A minibinder against Shewanella NasT

The starting design is a 64-residue helical minibinder that lays its first two helices against the putative response regulator NasT from Shewanella. All structures and binding effects described here are computed, and none is measured.

Target sequence, possibly one domain of the protein: MRLVSLVEVKENRGLNEAAKSHDFDLVSFKSISEFERFELNNATDIVLMVVDTITALHLQFVERLMIFAPVPLIITATSIEPSQLSTLLHCGRVTFVPQQFDYSRLSKVRELAQVRFKTANRLHTKLAKLECRIEDEKRIQLAKRDLQQSGLSEQQAHKVIQKLAMDEGVSLPDSAAVIGKISQGSYAHK

Starting binder: SDEEFKELMEIMVEVYKEQLKKAGWSDEEIKEFFKEMFEAFFEMYGGPSEEEKEEFAEYFFSFL

Here is the predicted structure of the unmutated complex.
């Protein structure tokens, strides 16, 4: 198991010893920009942030991380605004622990972070799939509306979408999106 | 304020307790974890005496 850390504080000597004691492969960076050049492995990696004060830049970094390389994330800080802390406590893919918390418990904090991440990421994945289905249904309905405005019945519009999907070897939502682009492209060329 | 601190501690217990149980932690391990967490938060935000911190942690655990 690899522990990939962002350490913005001057002293982290307890972290190195805790990592050895718990048999973590520790990789450390001193800045967000250095950290972001490193390629995370979502199968083996856990991220630890050790910062003094949580800022908007840290929160933006966390958001980018959860979009592009979601992994279990532990945040430790000396200072955080209460409203930001409340947000982090409710963010299931992130686990916050005050920096004064003893690193001898790093393995237990990691267990909490993994359980939190597994549950929340599964729910996030389900919500993303539902949003995709809703968007796909909207694309199909819009394409049917466009075709019906040109004189087709609802059933005829559906068959046009189906035939385009079959002919192009794509899904119904993808064929509907093509019909939408043709309609928009026709107006843009005029 | 003392109200903001209390609310944050209630949120932390509510959110983390069930997940620690899912991770297979005993009631004693969970209680010890929260005692250390409350002490660390008291240091972060400035808080009451050591005795009051321990009483506060025991109080919250007893309710949840």
């Amino acid at each position: 198991m690899r522990l990939v850390s962002l350490v913005e504080v001057k002293e982290n000597r307890g972290l190195n010893e805790a990592a050895k004691s718990h048999d973590f492969d520790l990789v450390s960076f001193k800045s967000i920009s250095e950290f972001e050049r490193f390629e995370l492995n979502n199968a083996t990696d856990i991220v630890l942030m050790v910062v003094d004060t949580i800022t908007a830049l840290h929160l933006q970094f966390v958001e980018r991380l959860m979009i592009f390389a979601p992994v279990p994330l532990i945040i430790t800080a000396t200072s955080i605004e209460p409203s930001q802390l409340s947000t982090l406590l409710h963010c299931g893919r992130v686990t916050f622990v005050p920096q004064q918390f003893d690193y001898s418990r790093l393995s237990k904090v990691r267990e909490l972070a993994q359980v939190r991440f597994k549950t929340a990421n599964r729910l996030h994945t389900k919500l993303a799939k539902l949003e995709c289905r809703i968007e796909d249904e909207k694309r199909i309905q819009l394409a049917k509306r466009d075709l019906q405005q040109s004189g087709l019945s609802e059933q005829q519009a559906h068959k046009v979408i189906q035939k385009l999907a079959m002919d192009e070897g794509v899904s119904l939502p993808d064929s509907a999106a093509v019909i939408g682009k043709i309609s928009q492209g026709s107006y843009a060329h005029k | 304020s003392d109200e903001e601190f209390k609310e944050l501690m209630e949120i932390m217990v509510e959110v983390y307790k069930e997940q620690l149980k899912k991770a297979g932690w005993s009631d004693e391990e969970i209680k010890e974890f929260f005692k250390e967490m409350f002490e660390a938060f008291f240091e972060m935000y400035g808080g009451p005496s050591e005795e009051e911190k321990e009483e506060f942690a025991e109080y919250f655990f007893s309710f949840l």

On binder helix 1, Leu8, Ile11 and Met12 cover a target patch around Leu85 and Leu89, while Tyr16 hydrogen-bonds to the backbone of target Phe96. Helix 2 sets glutamates against target Arg105 and Lys108, and nonpolar side chains around target Pro98. Changes are always in the binder, and the partners they touch are in the target.

Round 1 tries Tyr16Gly/Gln19Thr/Glu32Asp/Glu36Lys. Tyr16 bonds to the target's Phe96 backbone, Gln19 to Arg116, and both glutamates pair with Arg105. The modelled interaction gets weaker, with no reliable pose. Losing the ring and placing lysine near arginine are both plausible costs.

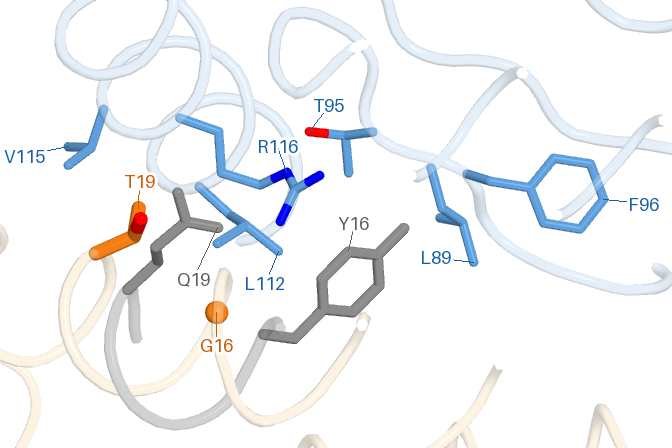
Gln19Thr and Tyr16Gly near target Phe96 and Arg116, with old side chains gray, new ones orange and target residues blue. Throughout, dashed lines are the polar contacts of just the one model drawn; the discussion ignores those that don't recur across predictions.

Round 2 makes Met12Tyr/Val15Asn. Met12 rests on target Leu89, and Val15 only grazes Leu89 and Arg116. The modelled interface improves, and both changes carry forward. Tyr12 keeps the Leu89 contact and hydrogen-bonds to the Phe96 backbone, while Asn15 bonds to Arg116. Satisfying these polar groups probably helps, though neither change is tested alone.

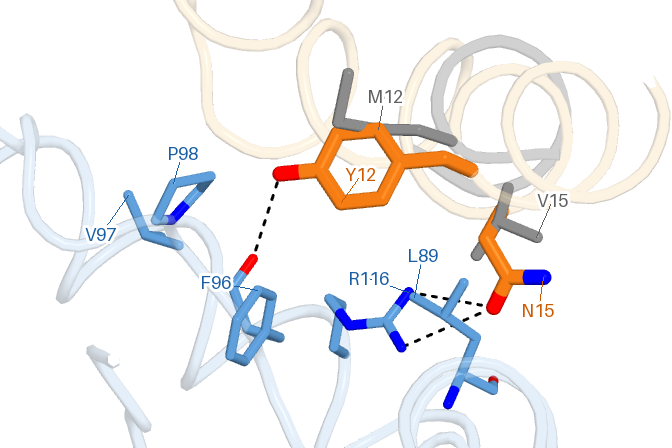
Met12Tyr and Val15Asn beside target Leu89, Phe96 and Arg116.

Round 3 introduces Leu8His/Trp25Phe/Glu36Asp/Met44Asn. Leu8 touches target Pro82, Leu85 and Ser86, Trp25 bonds to the Lys108 backbone, Glu36 pairs with Arg105, and Met44 lies on Thr78 and Ser79. The variant is predicted to bind far worse than the best design so far and cannot be placed with confidence. Making two nonpolar contacts polar may contribute.

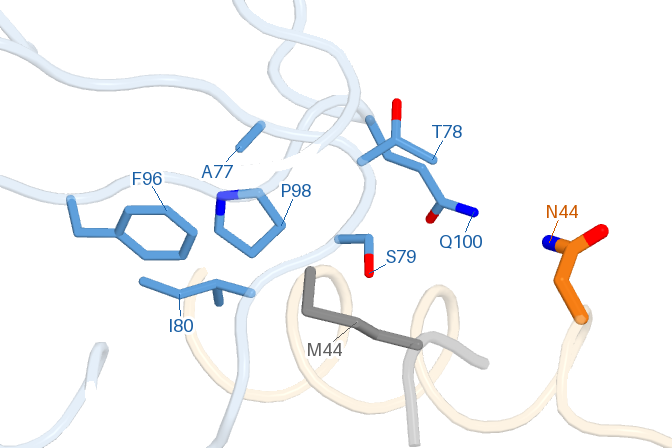
Met44Asn, overlaid on the earlier pose, near target Thr78, Ser79 and Ile80.

Round 4 tests Glu32Ala/Phe33Leu. Glu32 forms a salt bridge with target Arg105, which Phe33 hardly reaches. The predicted effect is strongly negative, and the pose is uncertain. Alanine cannot keep the charge pair, and the phenyl ring may have supported the binder's own fold.

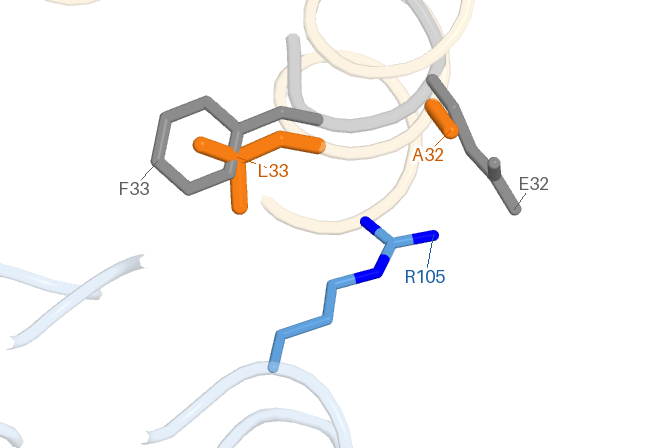
Phe33Leu and Glu32Ala next to target Arg105.

Round 5 combines Ile11Thr/Leu20Phe/Trp25Tyr/Tyr45Phe. Ile11 contacts target Leu89 and Leu20 contacts Leu112, while Trp25 and Tyr45 bond to the backbones of Lys108 and Ile80. This design comes out far behind in the prediction, without a dependable pose. One possible cause is that Phe45 lacks a hydroxyl to offer Ile80.

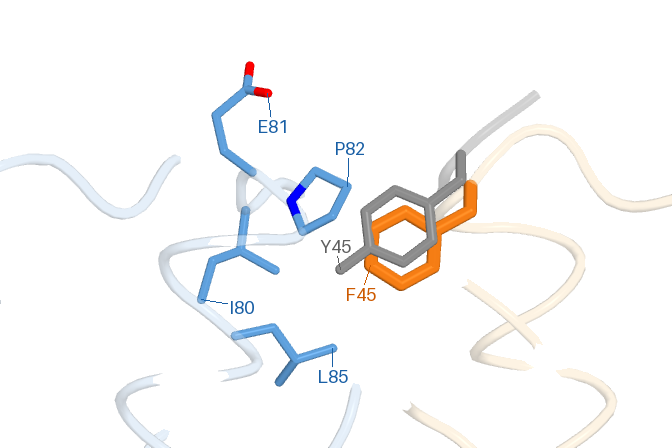
Tyr45Phe beside target Ile80 and Pro82.

Round 6 brings Tyr16Phe/Ala23His/Glu32Gly/Phe41Arg. Tyr16 bonds to target Phe96, Ala23 meets Glu111 and Leu112, Glu32 pairs with Arg105, and Phe41 covers Leu85, Phe96 and Pro98. The modelled interface deteriorates sharply, leaving no clear placement. The set removes a hydroxyl and a salt bridge and puts a charge on a nonpolar patch, any of which could be responsible.

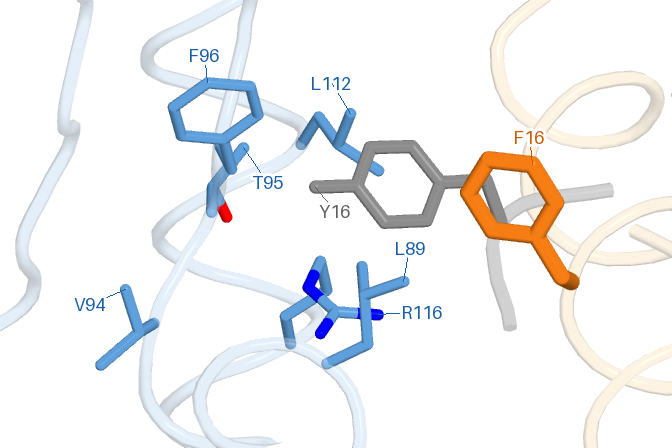
Tyr16Phe, overlaid on the earlier pose, among target Leu89, Phe96 and Leu112.

Round 7 applies Gly24Ala/Glu29Met/Phe33Met/Glu43Arg. Gly24 and Phe33 only brush the target, whereas Glu29 pairs with its Lys108 and Glu43 bonds to its Gln100. The modelled interaction gets much weaker, and the new contacts are unresolved. Losing two acidic groups probably suits this basic stretch of the target poorly.

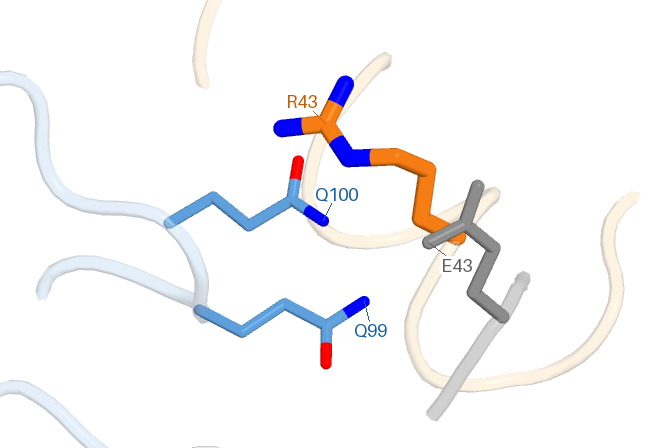
Glu43Arg near target Gln99 and Gln100.

Round 8 is Leu8Tyr/Phe33Asp. Leu8 sits against target Pro82, Leu85 and Ser86, and Phe33 skims Arg105. Predicted binding is far worse, with no trustworthy pose. Tyrosine may be too bulky for the leucine's site, or aspartate may disturb packing between the binder's helices.

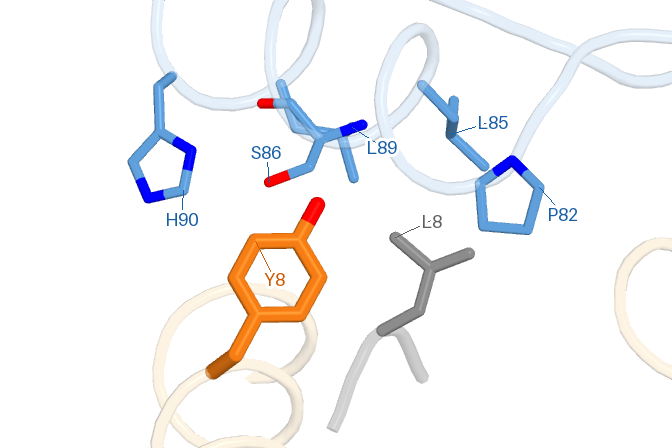
Leu8Tyr, overlaid on the earlier pose, by target Pro82, Leu85 and Ser86.

Round 9 pairs Ala23His/Tyr45Leu. Ala23 lies against target Glu111 and Leu112, and Tyr45 touches Pro82 while bonding to the Ile80 backbone. The predicted effect is large and negative, and no settled pose emerges. Leucine, like phenylalanine earlier, cannot make that bond, although crowding by histidine is also possible.

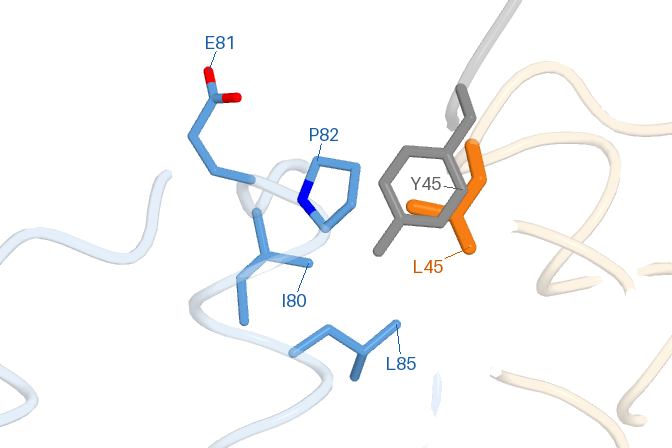
Tyr45Leu near target Ile80, Pro82 and Leu85.

Round 10 tries Asn15Tyr/Gln19Lys/Glu32Gln/Phe41Leu. Asn15 and Gln19 both bond to target Arg116, Glu32 pairs with Arg105, and Phe41 rests on Leu85, Phe96 and Pro98. The variant falls far behind in the prediction, its position in doubt. Added bulk and positive charge beside Arg116 may hurt, as may neutralizing Glu32.

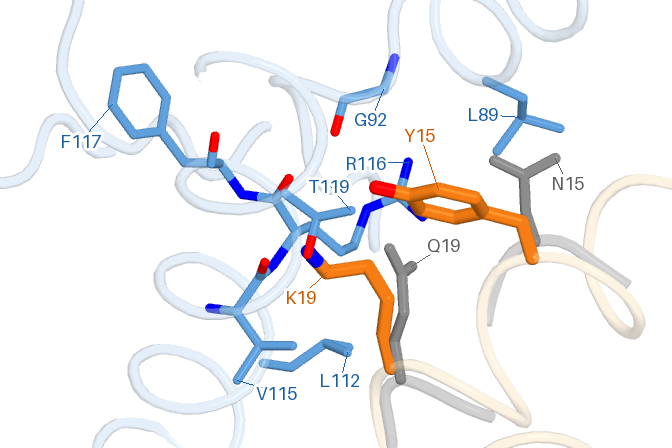
Gln19Lys and Asn15Tyr, overlaid on the earlier pose, around target Val115 and Arg116.

Round 11 makes Tyr12Phe/Gln19Leu. Tyr12 bonds to the target's Phe96 backbone, and Gln19 touches Val115 and bonds to Arg116. The modelled interaction becomes much weaker, with no reliable geometry to inspect. Neither new side chain can hydrogen-bond, which suggests that at least one of those bonds matters.

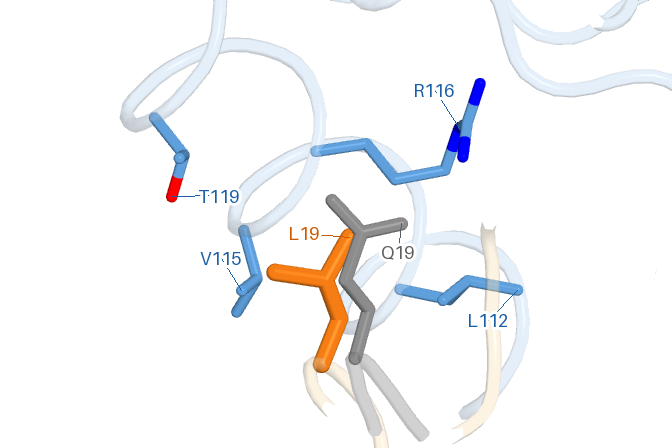
Gln19Leu beside target Val115 and Arg116.

Round 12 tests Leu20Met/Ala23Gln. Both original residues touch target Leu112, and Ala23 also meets Glu111. The design is predicted to bind worse. Met20 keeps its contact, and Gln23 adds a bond to the Glu111 backbone and reaches Val115. However, binder Gln19 and Trp25 lose their hydrogen bonds, so fitting the longer side chains may displace their neighbours.

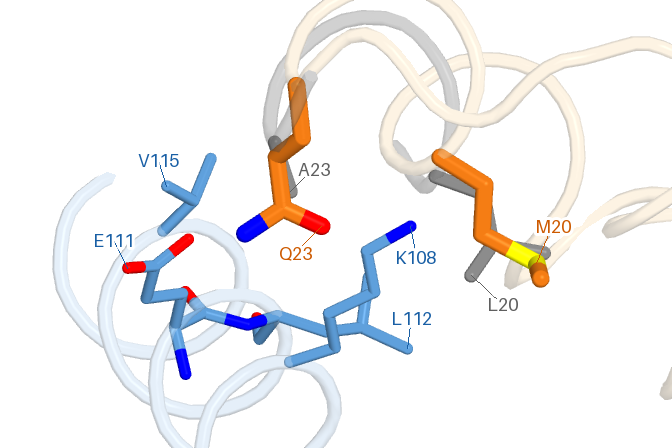
Ala23Gln and Leu20Met against target Glu111, Leu112 and Val115.

Round 13 introduces Gln19Pro/Lys22Glu. Both old side chains touch target Val115, and Gln19 also bonds to Arg116. The predicted effect is positive, making this the best design so far. Pro19 lies against Arg116 without the bond, Glu22 stays on Val115, and binder Tyr45 gains packing with Ile80. A more negative charge near Arg116 may help. The Gln19 bond looks dispensable, which points tentatively to the Tyr12 hydroxyl in round 11.

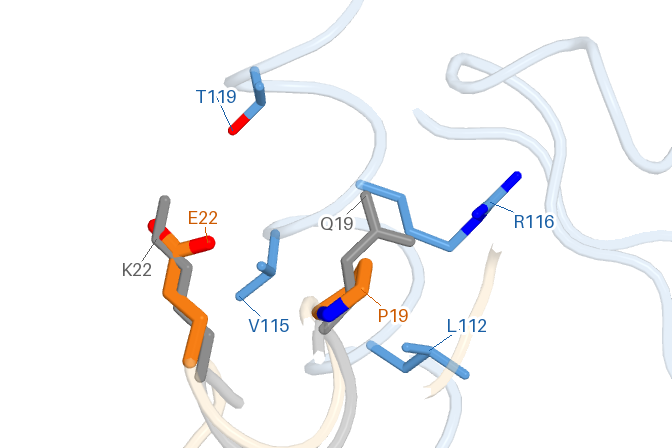
Gln19Pro and Lys22Glu near target Val115 and Arg116.

Round 14 combines Tyr16Lys/Glu22Arg/Glu36Pro/Tyr45Met. The tyrosines bond to the target backbone at Phe96 and Ile80, Glu22 touches Val115, and Glu36 pairs with Arg105. The modelled interface deteriorates greatly, and no pose is convincing. Both tyrosines are gone, the charge turns more positive and proline may distort helix 2, so the cause could be shared.

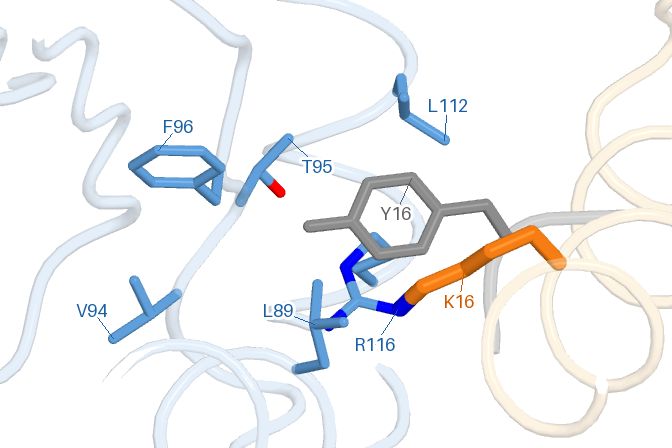
Tyr16Lys, overlaid on the earlier pose, among target Leu89, Phe96 and Arg116.

Round 15 applies Ile11Glu/Leu20Ala/Met37Gln/Phe61Leu. Ile11 touches target Leu89 and His90, Leu20 meets Leu112, and Met37 lies on Val97 and Pro98. Phe61, on helix 3, has no lasting target contact. The variant comes out ahead in the prediction, and all four changes are kept. Glu11 retains the packing and adds hydrogen bonds to Ser86 and His90. Ala20 and Gln37 make only faint contact and Leu61 no steady one, while binder Trp25 now covers Leu112 and bonds to Glu111. The new bonds may outweigh the lost packing, but no single change can be credited.

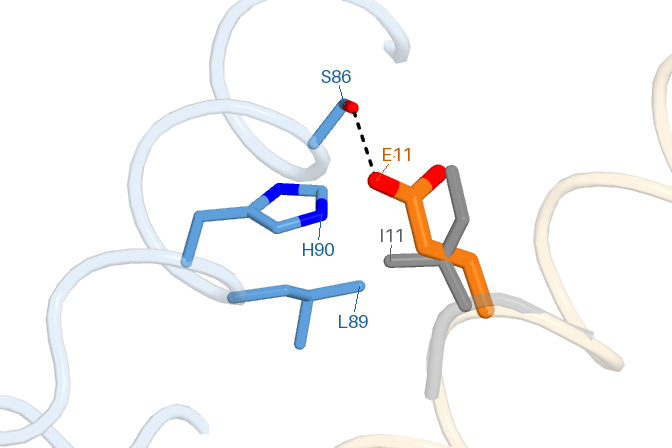
Ile11Glu beside target Ser86, Leu89 and His90.

Round 16 tries Ala40Gly/Glu43Lys. Ala40 rests on target Pro98 and Gln99, and Glu43 now only grazes Gln99. Predicted binding is about the same, so neither change is kept. Gly40 largely loses contact while Lys43 settles against Gln100, perhaps an even trade.

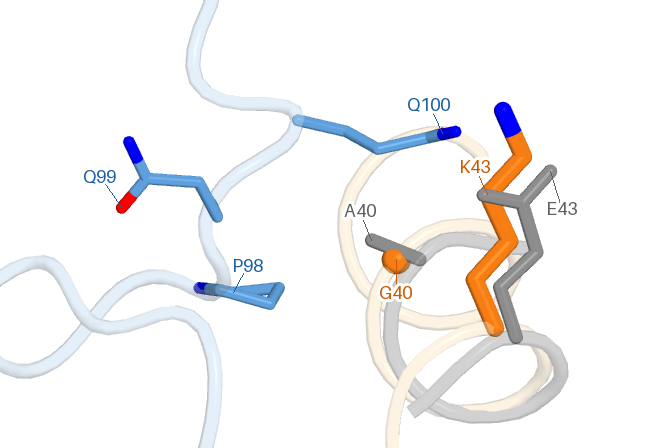
Ala40Gly and Glu43Lys near target Pro98, Gln99 and Gln100.

The best design overall comes from round 15 and carries Ile11Glu/Met12Tyr/Val15Asn/Gln19Pro/Leu20Ala/Lys22Glu/Met37Gln/Phe61Leu. It is predicted to bind far better than the start, through a confidently modelled interface.

Final binder: SDEEFKELMEEYVENYKEPAKEAGWSDEEIKEFFKEQFEAFFEMYGGPSEEEKEEFAEYFLSFL

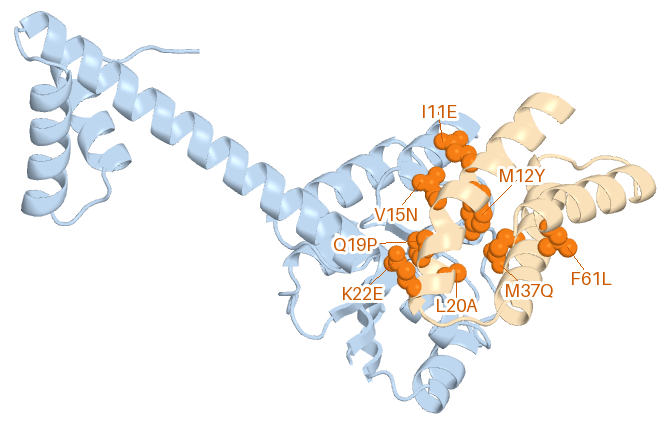
The whole final complex, with the target pale blue, the binder pale orange and side chains that differ from the start as orange spheres.

The predictions favor a binder that covers the target's nonpolar surface while hydrogen-bonding to its backbone, using tyrosines at 12 and 16 for target Phe96 and at 45 for target Ile80. Binder Leu8, Trp25, Phe33, Phe41 and Met44 supply the surrounding packing. Polar side chains suit the flanks, with Glu11 facing target Ser86 and His90, Asn15 facing Arg116, and glutamates at 29, 32 and 36 meeting Lys108 and Arg105. Binder positions 19, 20, 22, 37, 40 and 43 accept at least some substitutions.

The predictions disfavor sets of changes that remove the tyrosine hydroxyls, disrupt the salt bridges, replace Leu8, Trp25, Phe33 or Phe41, or enlarge Ala23. Since every round alters several residues together, each of these preferences remains an inference.